# Fitting a minibinder to the helical surface of SarZ

This site on SarZ, an HTH-type transcriptional regulator from Lactobacillaceae, mixes two kinds of chemistry. Lysine, arginine and glutamine side chains lie among nonpolar prolines and leucines, so a binder has to cover the greasy surface without stranding polar groups away from water or a partner.

Target sequence: MVEPLRLDDQLCFALYKAQKQFNHFYAKALAPYQLTYPQYISLLSLYEHGTMSVKALGQTLDLDSGTLTPLLKRLEKDDWIVRSRSTEDERRVDVSLTDKALGLRDEIFAHVGSCMELLDMAPEVYAMIRGNVAEVDSQLSKIDDEQLTAMK

Starting minibinder, 89 residues: GLTQEEVEEAIRELFAEFGLEPGDDFEEDAEDFLAGLQNPERSVDSVQELFIILFGTKLAELPSLEVFLRFEDDKAALVEELVDRMRNQ

A model of the two together, with the target as the first chain:
Amino acid sequence: MVEPLRLDDQLCFALYKAQKQFNHFYAKALAPYQLTYPQYISLLSLYEHGTMSVKALGQTLDLDSGTLTPLLKRLEKDDWIVRSRSTEDERRVDVSLTDKALGLRDEIFAHVGSCMELLDMAPEVYAMIRGNVAEVDSQLSKIDDEQLTAMK
Amino acid sequence: GLTQEEVEEAIRELFAEFGLEPGDDFEEDAEDFLAGLQNPERSVDSVQELFIILFGTKLAELPSLEVFLRFEDDKAALVEELVDRMRNQ
Repeated sequence: MVEPLRLDDQLCFALYKAQKQFNHFYAKALAPYQLTYPQYISLLSLYEHGTMSVKALGQTLDLDSGTLTPLLKRLEKDDWIVRSRSTEDERRVDVSLTDKALGLRDEIFAHVGSCMELLDMAPEVYAMIRGNVAEVDSQLSKIDDEQLTAMK
Repeated sequence: GLTQEEVEEAIRELFAEFGLEPGDDFEEDAEDFLAGLQNPERSVDSVQELFIILFGTKLAELPSLEVFLRFEDDKAALVEELVDRMRNQ
């Protein structure tokens, strides 16, 4: 069995550092709108798909209900969304964008887009890196917890 | 276990270390955070994400990347401690 790689050669350390940098980046970029990154990607999903059920939104964002419920409560309090019970299925709660959210879409997209341009990364390089990161996520998702704790 | 007052105090102490004041909805947000701590099926990482959802807008007030990174490390350690205290009592 080979040793772990040196720290600066480890993929996981690179991702750890990059994630902290993105947390800072989005905290600053979204400050004019008083949104956190999870709130922002929730709005992005709604801009793309229109009205969605809470269940569909959670599946799209890979968020459980314990995380999504307080997120949506805050977005509704700040008038970004409205939650409404479906007339067709009482168990389904739908999330819709408000007039505020719809009115701010182009401004938010332009502002965040301009912040993203500061990365100075060619579109094809960005797409390649995103694809490699998605592959890492895919490979990690295949590993069961018991495989990680099994004694050999 | 942990009370809401203990959770609020811990978060206030973290914020004070970095010169932050809690937001207008702090007591309600702390209640939602405590519920996350109390759920044994939630991973530590899931509770970390809940912290950002509830309190993360205040992090924009931190003055630099260096201070932001120090906050993130201290916040991560605090959340791990709170989860441990809630689940290993």

All structures and binding changes here come from computation, and none has been checked by experiment. Each trial makes substitutions in the binder and is compared with the reference, the best design so far. Substitutions carry forward only when a trial becomes the new reference.

## 1. E21→P and L65→F

Q: What do proline at loop position 21 and phenylalanine at 65 in helix 4 do?

A: Predicted binding is sharply reduced. Binder L65 rests against target Q21 and H24, while E21 has no lasting contact. The variant finds no reliable placement. The ring may crowd the interface, or proline may distort the loop.

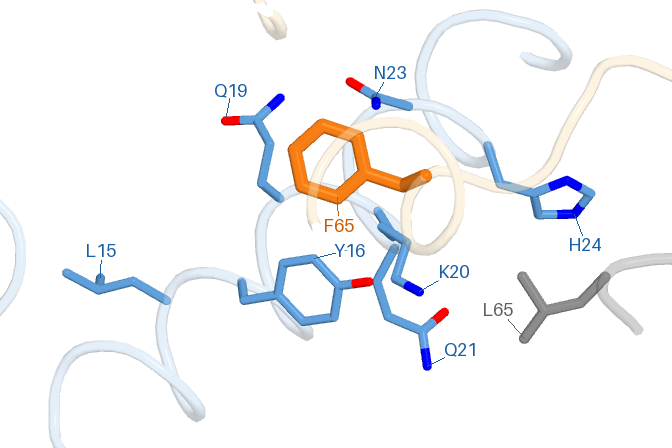
L65→F overlaid on the earlier pose near target K20, Q21 and H24, with the old side chain gray, the new one orange and target residues blue. Here and below, any dashes link polar atoms that lie close in one sampled model; only those that persist from model to model count as bonds in the text.

## 2. E49→D and E72→R

Q: How does a shorter acid in helix 3 fare alongside a charge reversal in helix 4?

A: The pair comes out far behind in the prediction, with no dependable pose. Binder E49 only grazes target L63 and T67, and E72 grazes target N23. Such light contacts explain little, though arginine may be unwelcome near a positively charged surface.

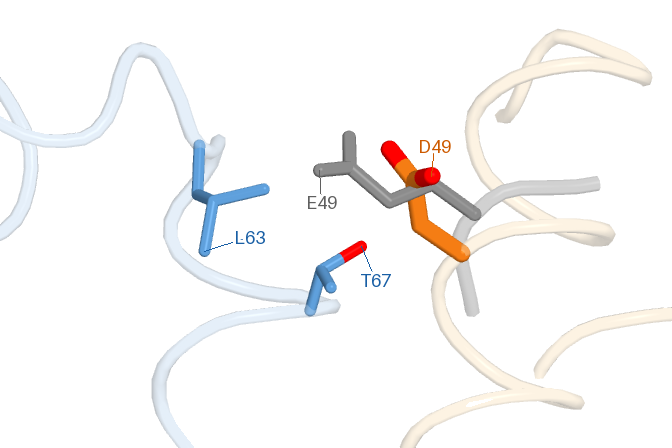
E49→D beside target L63 and T67.

## 3. A60→T and L69→Y

Q: What happens with threonine at 60 in helix 3 and tyrosine at 69 in helix 4?

A: The variant is predicted to bind much worse and cannot be placed with confidence. In the reference, A60 has a backbone hydrogen bond with target K28, and L69 leans on target K20. Threonine's branching may strain the helix, but its effect is not isolated.

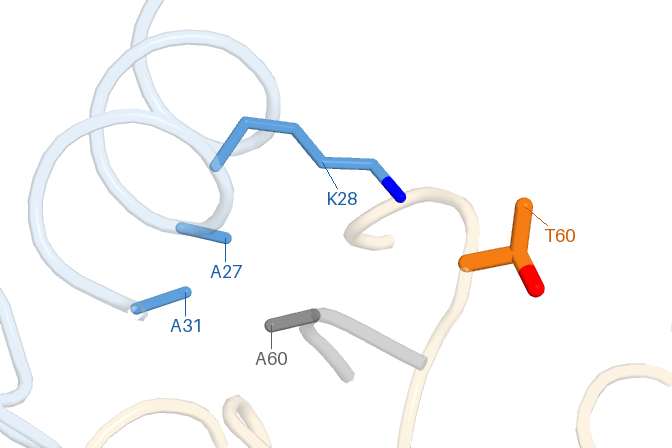
A60→T overlaid on the earlier pose near target A27, K28 and A31.

## 4. R42→Q, E49→M and L50→R

Q: What if loop position 42 and helix 3 position 49 become neutral while 50 gains a charge?

A: Binding is far less likely, by the model, and no clear pose emerges. Binder R42 originally hydrogen-bonds to target T67 and the G66 backbone, E49 makes only glancing contact, and L50 covers target P70. Putting a charge against that nonpolar ring is one plausible cost.

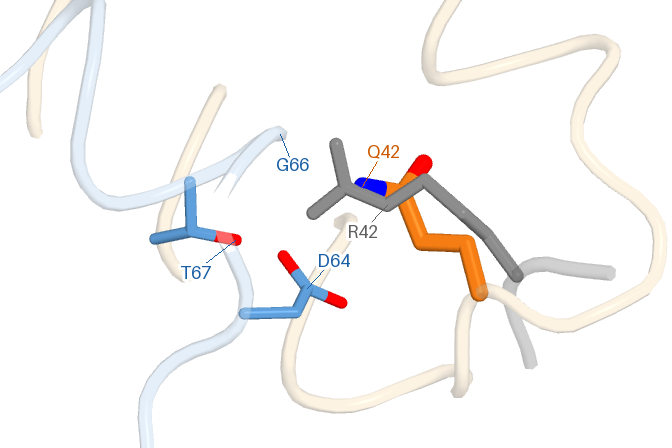
R42→Q beside target D64, G66 and T67.

## 5. R42→Y, G56→Q and D73→W

Q: How do two aromatic rings combine with glutamine in helix 3?

A: They are predicted to be strongly deleterious, leaving the binder's placement uncertain. Besides replacing R42, they remove the acid that pairs with target K20. Binder G56 sits just within reach of target T36, so glutamine may lack room there.

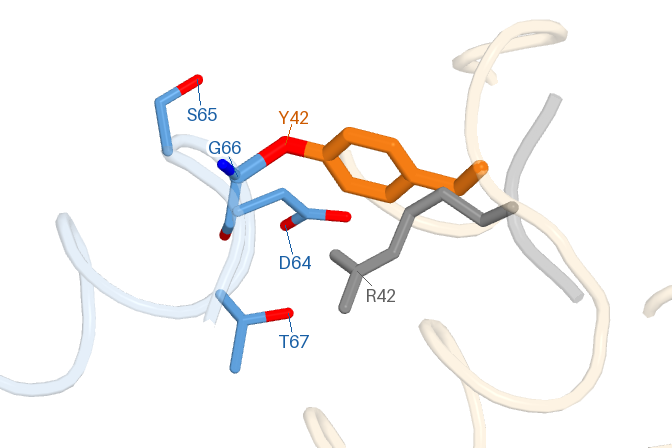
R42→Y beside target D64, S65, G66 and T67.

## 6. L65→Q and E72→Q

Q: What do two glutamines in helix 4 do?

A: Predicted binding is greatly reduced, and no convincing complex forms. Binder E72 hardly reaches target N23, whereas L65 lies against target Q21 and H24. Losing leucine's nonpolar surface may matter, though the two effects cannot be separated.

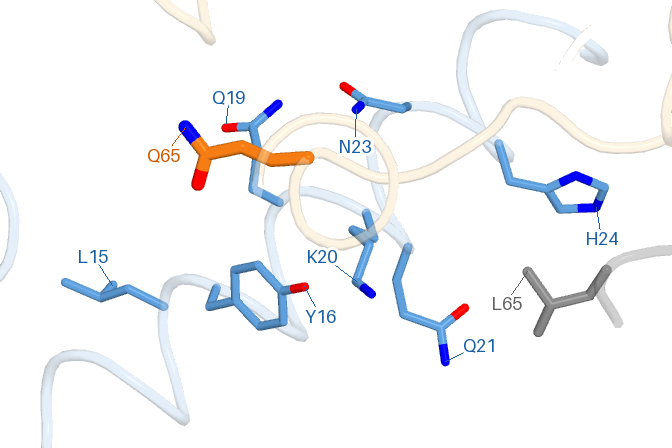
L65→Q overlaid on the earlier pose near target Q21, N23 and H24.

## 7. L69→F

Q: What does phenylalanine alone do at 69 in helix 4?

A: Predicted binding is improved, and this becomes the reference. Leucine contacts target K20, while phenylalanine reaches both K20 and Q21. Its broad ring probably covers more of the carbon stems of these polar side chains. Elsewhere, binder D25 gains a salt bridge to target R74.

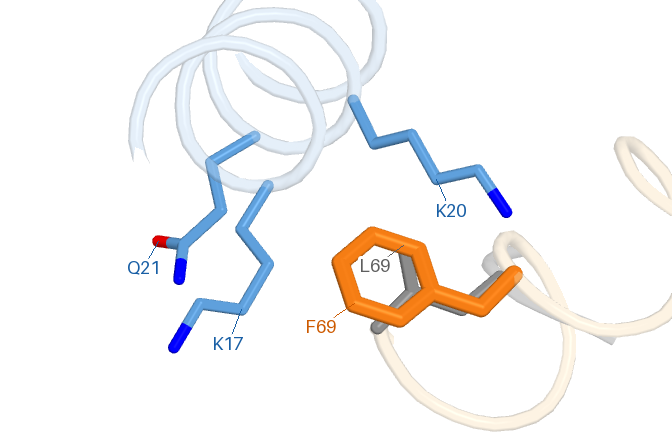
L69→F beside target K17, K20 and Q21.

## 8. D32→I, I53→Q and A60→S

Q: What if helix 2 loses an acid while helix 3 becomes more polar?

A: The design falls far behind in the prediction, without a settled pose. In the reference, D32 pairs with target K73, I53 nestles among target P38, T67 and L71, and A60 meets target K28. Removing a salt bridge and putting an amide into a largely nonpolar patch could both hurt.

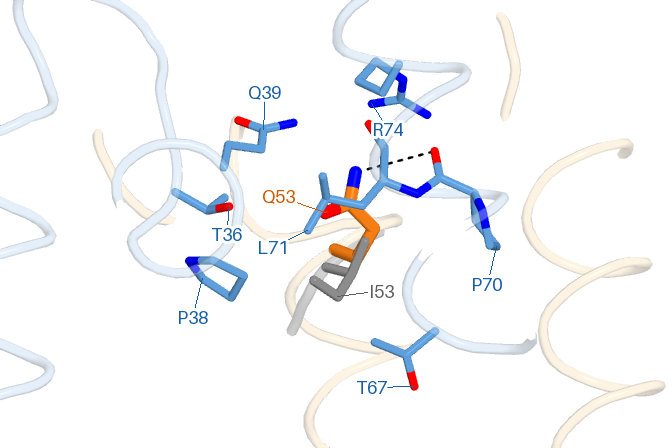
I53→Q among target P38, T67, P70 and L71.

## 9. L65→T, F69→Y and D73→E

Q: How does helix 4 respond to two hydroxyl groups and a longer acid?

A: The variant is predicted to bind worse. T65 trades leucine's packing for a hydrogen bond to target H24. Y69 stays against target K20 and hydrogen-bonds to Q21, while binder E73 loses the salt bridge to K20. New hydrogen bonds may not repay lost packing, since these groups already bond well with water.

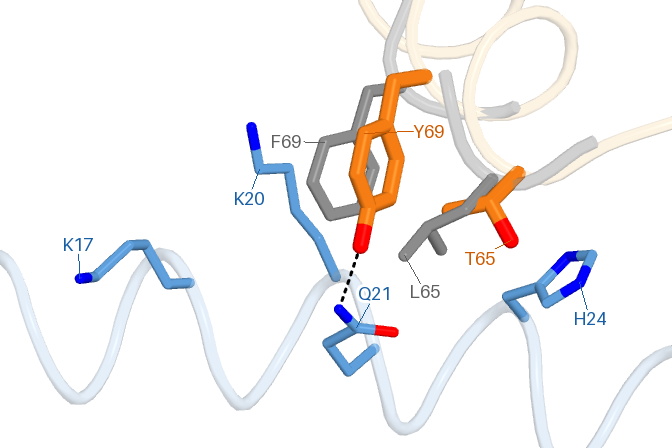
F69→Y and L65→T beside target K17, K20, Q21 and H24.

## 10. D29→N and F69→N

Q: What does asparagine do at both 29 in helix 2 and 69 in helix 4?

A: By the model, binding becomes much less likely, and the pose is unresolved. Binder D29 gives up the charge that pairs with target R74, and F69 gives up the ring covering target K20 and Q21. Either loss could be responsible.

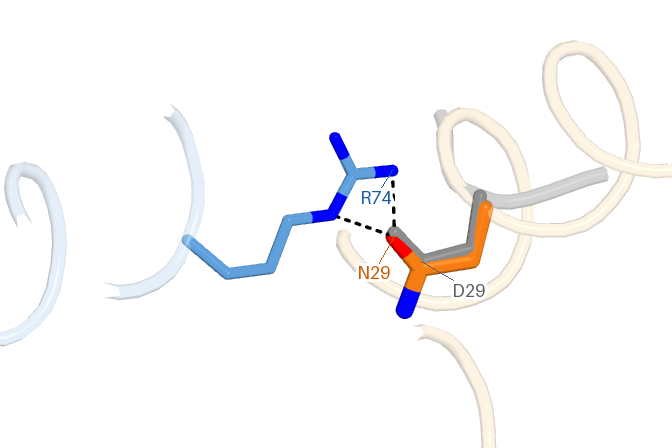
D29→N beside target R74.

## 11. L65→K

Q: How does lysine fare on its own at 65 in helix 4?

A: It is predicted to be highly deleterious, with no trustworthy placement. Leucine's fit against target Q21 and H24 is apparently hard to replace with a flexible, charged side chain in this version of the binder.

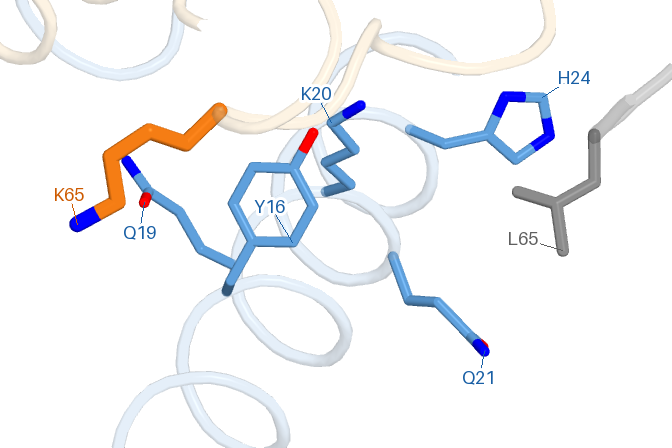
L65→K overlaid on the earlier pose near target K20, Q21 and H24.

## 12. D25→Y, I53→V and E61→Q

Q: What follows from tyrosine at loop position 25, with valine and glutamine in helix 3?

A: Predicted binding is steeply reduced, and the binder finds no definite seat. Reference D25 forms salt bridges with target R74 and K77, which tyrosine cannot do. Valine may underfill the space among target P38, T67 and L71. Binder E61 only brushes target K28, so it has less contact to lose.

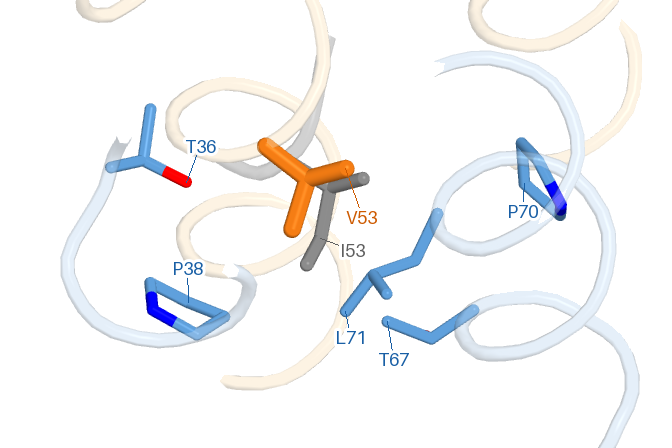
I53→V among target P38, T67, P70 and L71.

## 13. R42→M, L50→M and I53→R

Q: What happens with methionines at 42 and 50, plus arginine at 53 in helix 3?

A: The combination is predicted to bind far worse and yields no reliable pose. In this reference, R42 contacts target D64, G66 and T67, and L50 covers target P70. Burying arginine where I53 meets target P38 and L71 seems especially costly, although it is not tested alone.

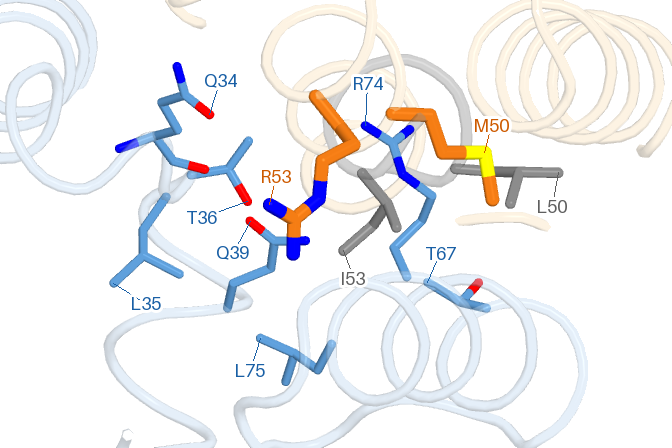
I53→R and L50→M overlaid on the earlier pose near target T36, Q39, T67 and R74.

## 14. D24→P, L65→K and D73→A

Q: What does a loop proline do together with lysine and alanine in helix 4?

A: The trio comes out ahead in the prediction and becomes the reference. K65 keeps leucine's contact with target H24 and hydrogen-bonds to Q21, while binder E72 gains a hydrogen bond to target N23. A73 loses the salt bridge to target K20, and binder D25 loses its bridge to target R74. Position 24 has no steady contact before or after.

Since L65→K alone is strongly deleterious in the prediction, context matters. Proline may stiffen the loop, or alanine may let helix 4 settle differently.

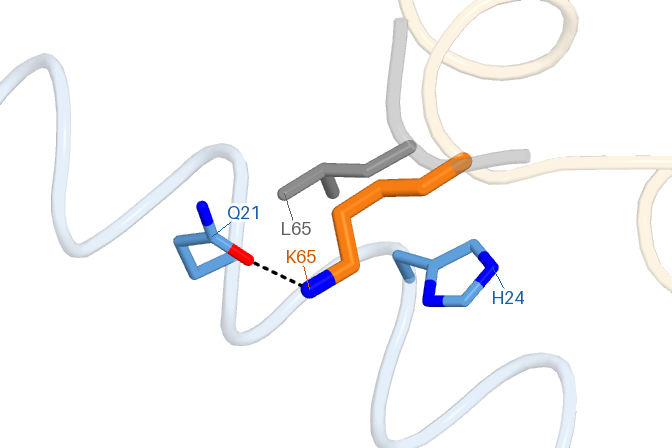
L65→K beside target Q21 and H24.

## 15. L50→A

Q: What is the effect of trimming this helix 3 leucine to alanine?

A: Predicted binding is reduced. Alanine no longer reaches target P70. Binder L54 picks up contact with that proline, and D25 regains its salt bridge to target R74, but these apparently do not make up for the missing leucine.

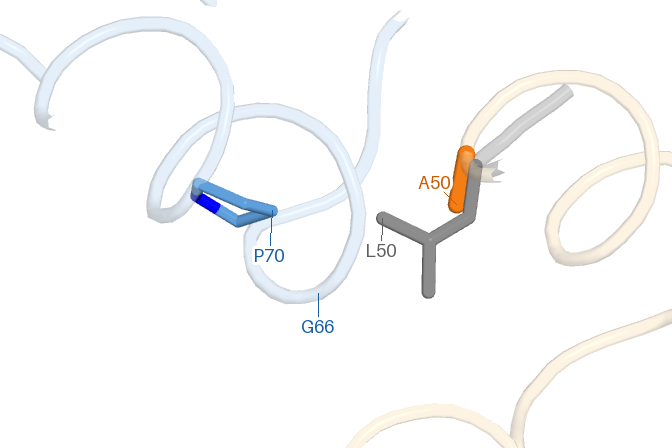
L50→A beside target G66 and P70.

## 16. D25→W and I53→W

Q: How do tryptophans fare at loop position 25 and helix 3 position 53?

A: They come out far behind in the prediction. W25 lies against target R74 and K77 and hydrogen-bonds to D78, but sacrifices the K77 salt bridge. W53 keeps isoleucine's partners and adds target L63. Meanwhile, binder R42 and T57 lose their packing against target G66 and Q34, respectively, suggesting that the added bulk disturbs the surrounding fit.

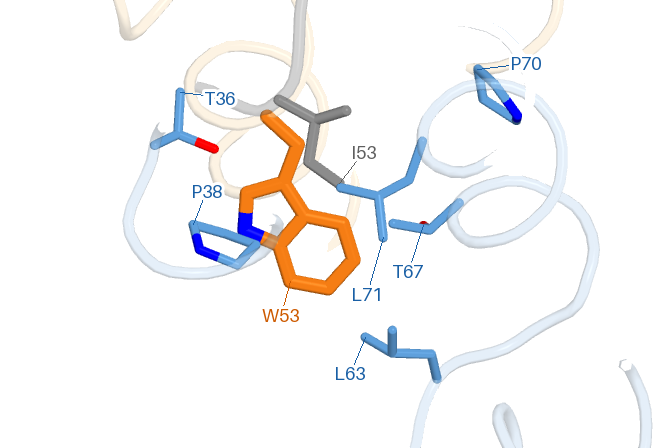
I53→W among target P38, L63, T67 and L71.

## 17. R42→A and M86→Q

Q: What about alanine at loop position 42 and glutamine at 86 in helix 4?

A: The pair is predicted to be beneficial and becomes the reference. A42 drops arginine's contacts with target G66 and T67, and binder S46 gains a hydrogen bond to T67. A short serine may supply that bond at less cost in flexibility. Position 86 has no steady target contact in either form, but an indirect contribution remains possible.

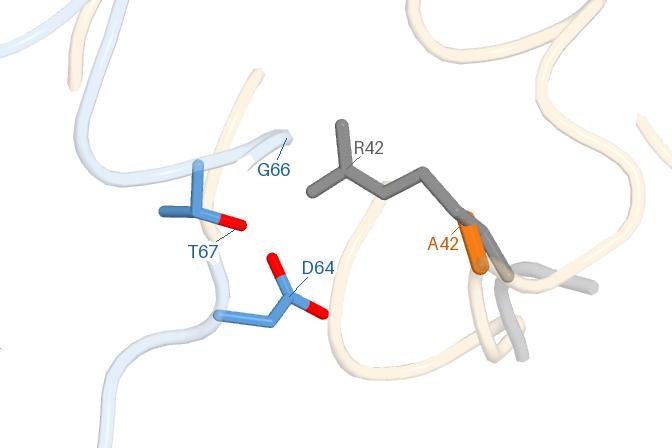
R42→A beside target D64, G66 and T67.

## 18. D25→Q, A60→S and K65→M

Q: What if positions 25 and 65 lose their charges while 60 gains a hydroxyl?

A: The design is predicted to bind much worse. Q25 still touches target K77 but has no salt bridge. S60 retains the backbone hydrogen bond with target K28, and M65 rests on target Q21 and H24 without lysine's hydrogen bond. The lost polar interactions are plausible causes.

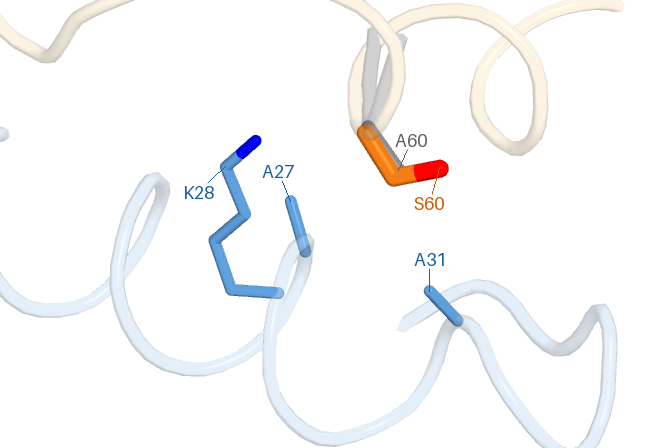
A60→S beside target A27, K28 and A31.

## What SarZ wants from a binder

The best design is that of trial 17, which is predicted to bind far better than the start and has a confidently modelled interface. It carries D24→P, R42→A, L65→K, L69→F, D73→A and M86→Q.

Final sequence: GLTQEEVEEAIRELFAEFGLEPGPDFEEDAEDFLAGLQNPEASVDSVQELFIILFGTKLAELPSKEVFFRFEADKAALVEELVDRQRNQ

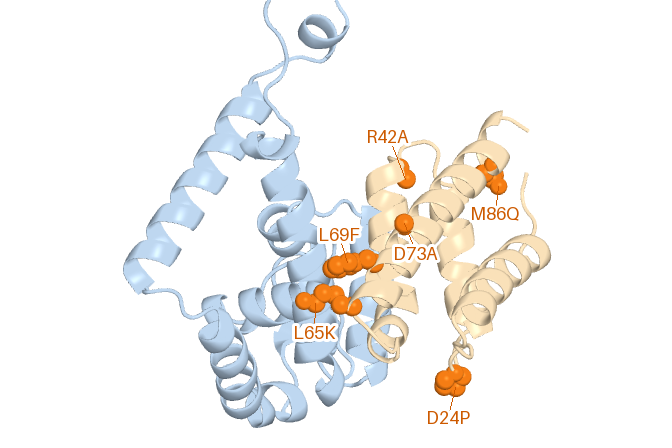
The whole final complex, with the target pale blue, the binder pale orange and side chains that differ from the start as orange spheres.

The predictions favor medium-sized nonpolar side chains on helix 3, with L50 over target P70 and I53 among target P38, T67 and L71. Beside them, binder acids D25, E28, D29 and D32 meet the basic cluster of target K73, R74 and K77. Binder T57 rests on target Q34 and L35, while L54, A60 and L62 add backbone hydrogen bonds.

On helix 4, they favor aromatic rings, with F68 against target N23, H24 and A27, and F69 across target K20 and Q21. L69→F is the only predicted gain traced to a single substitution. Binder S46, K65 and E72 supply hydrogen bonds, though lysine at 65 is favored only in the company of P24 and A73. Neither R42 nor D73 is indispensable.

The predictions argue against shrinking L50. With less certainty, because those substitutions come in groups, they also disfavor resizing I53, making it polar, or removing the acids that face the basic cluster.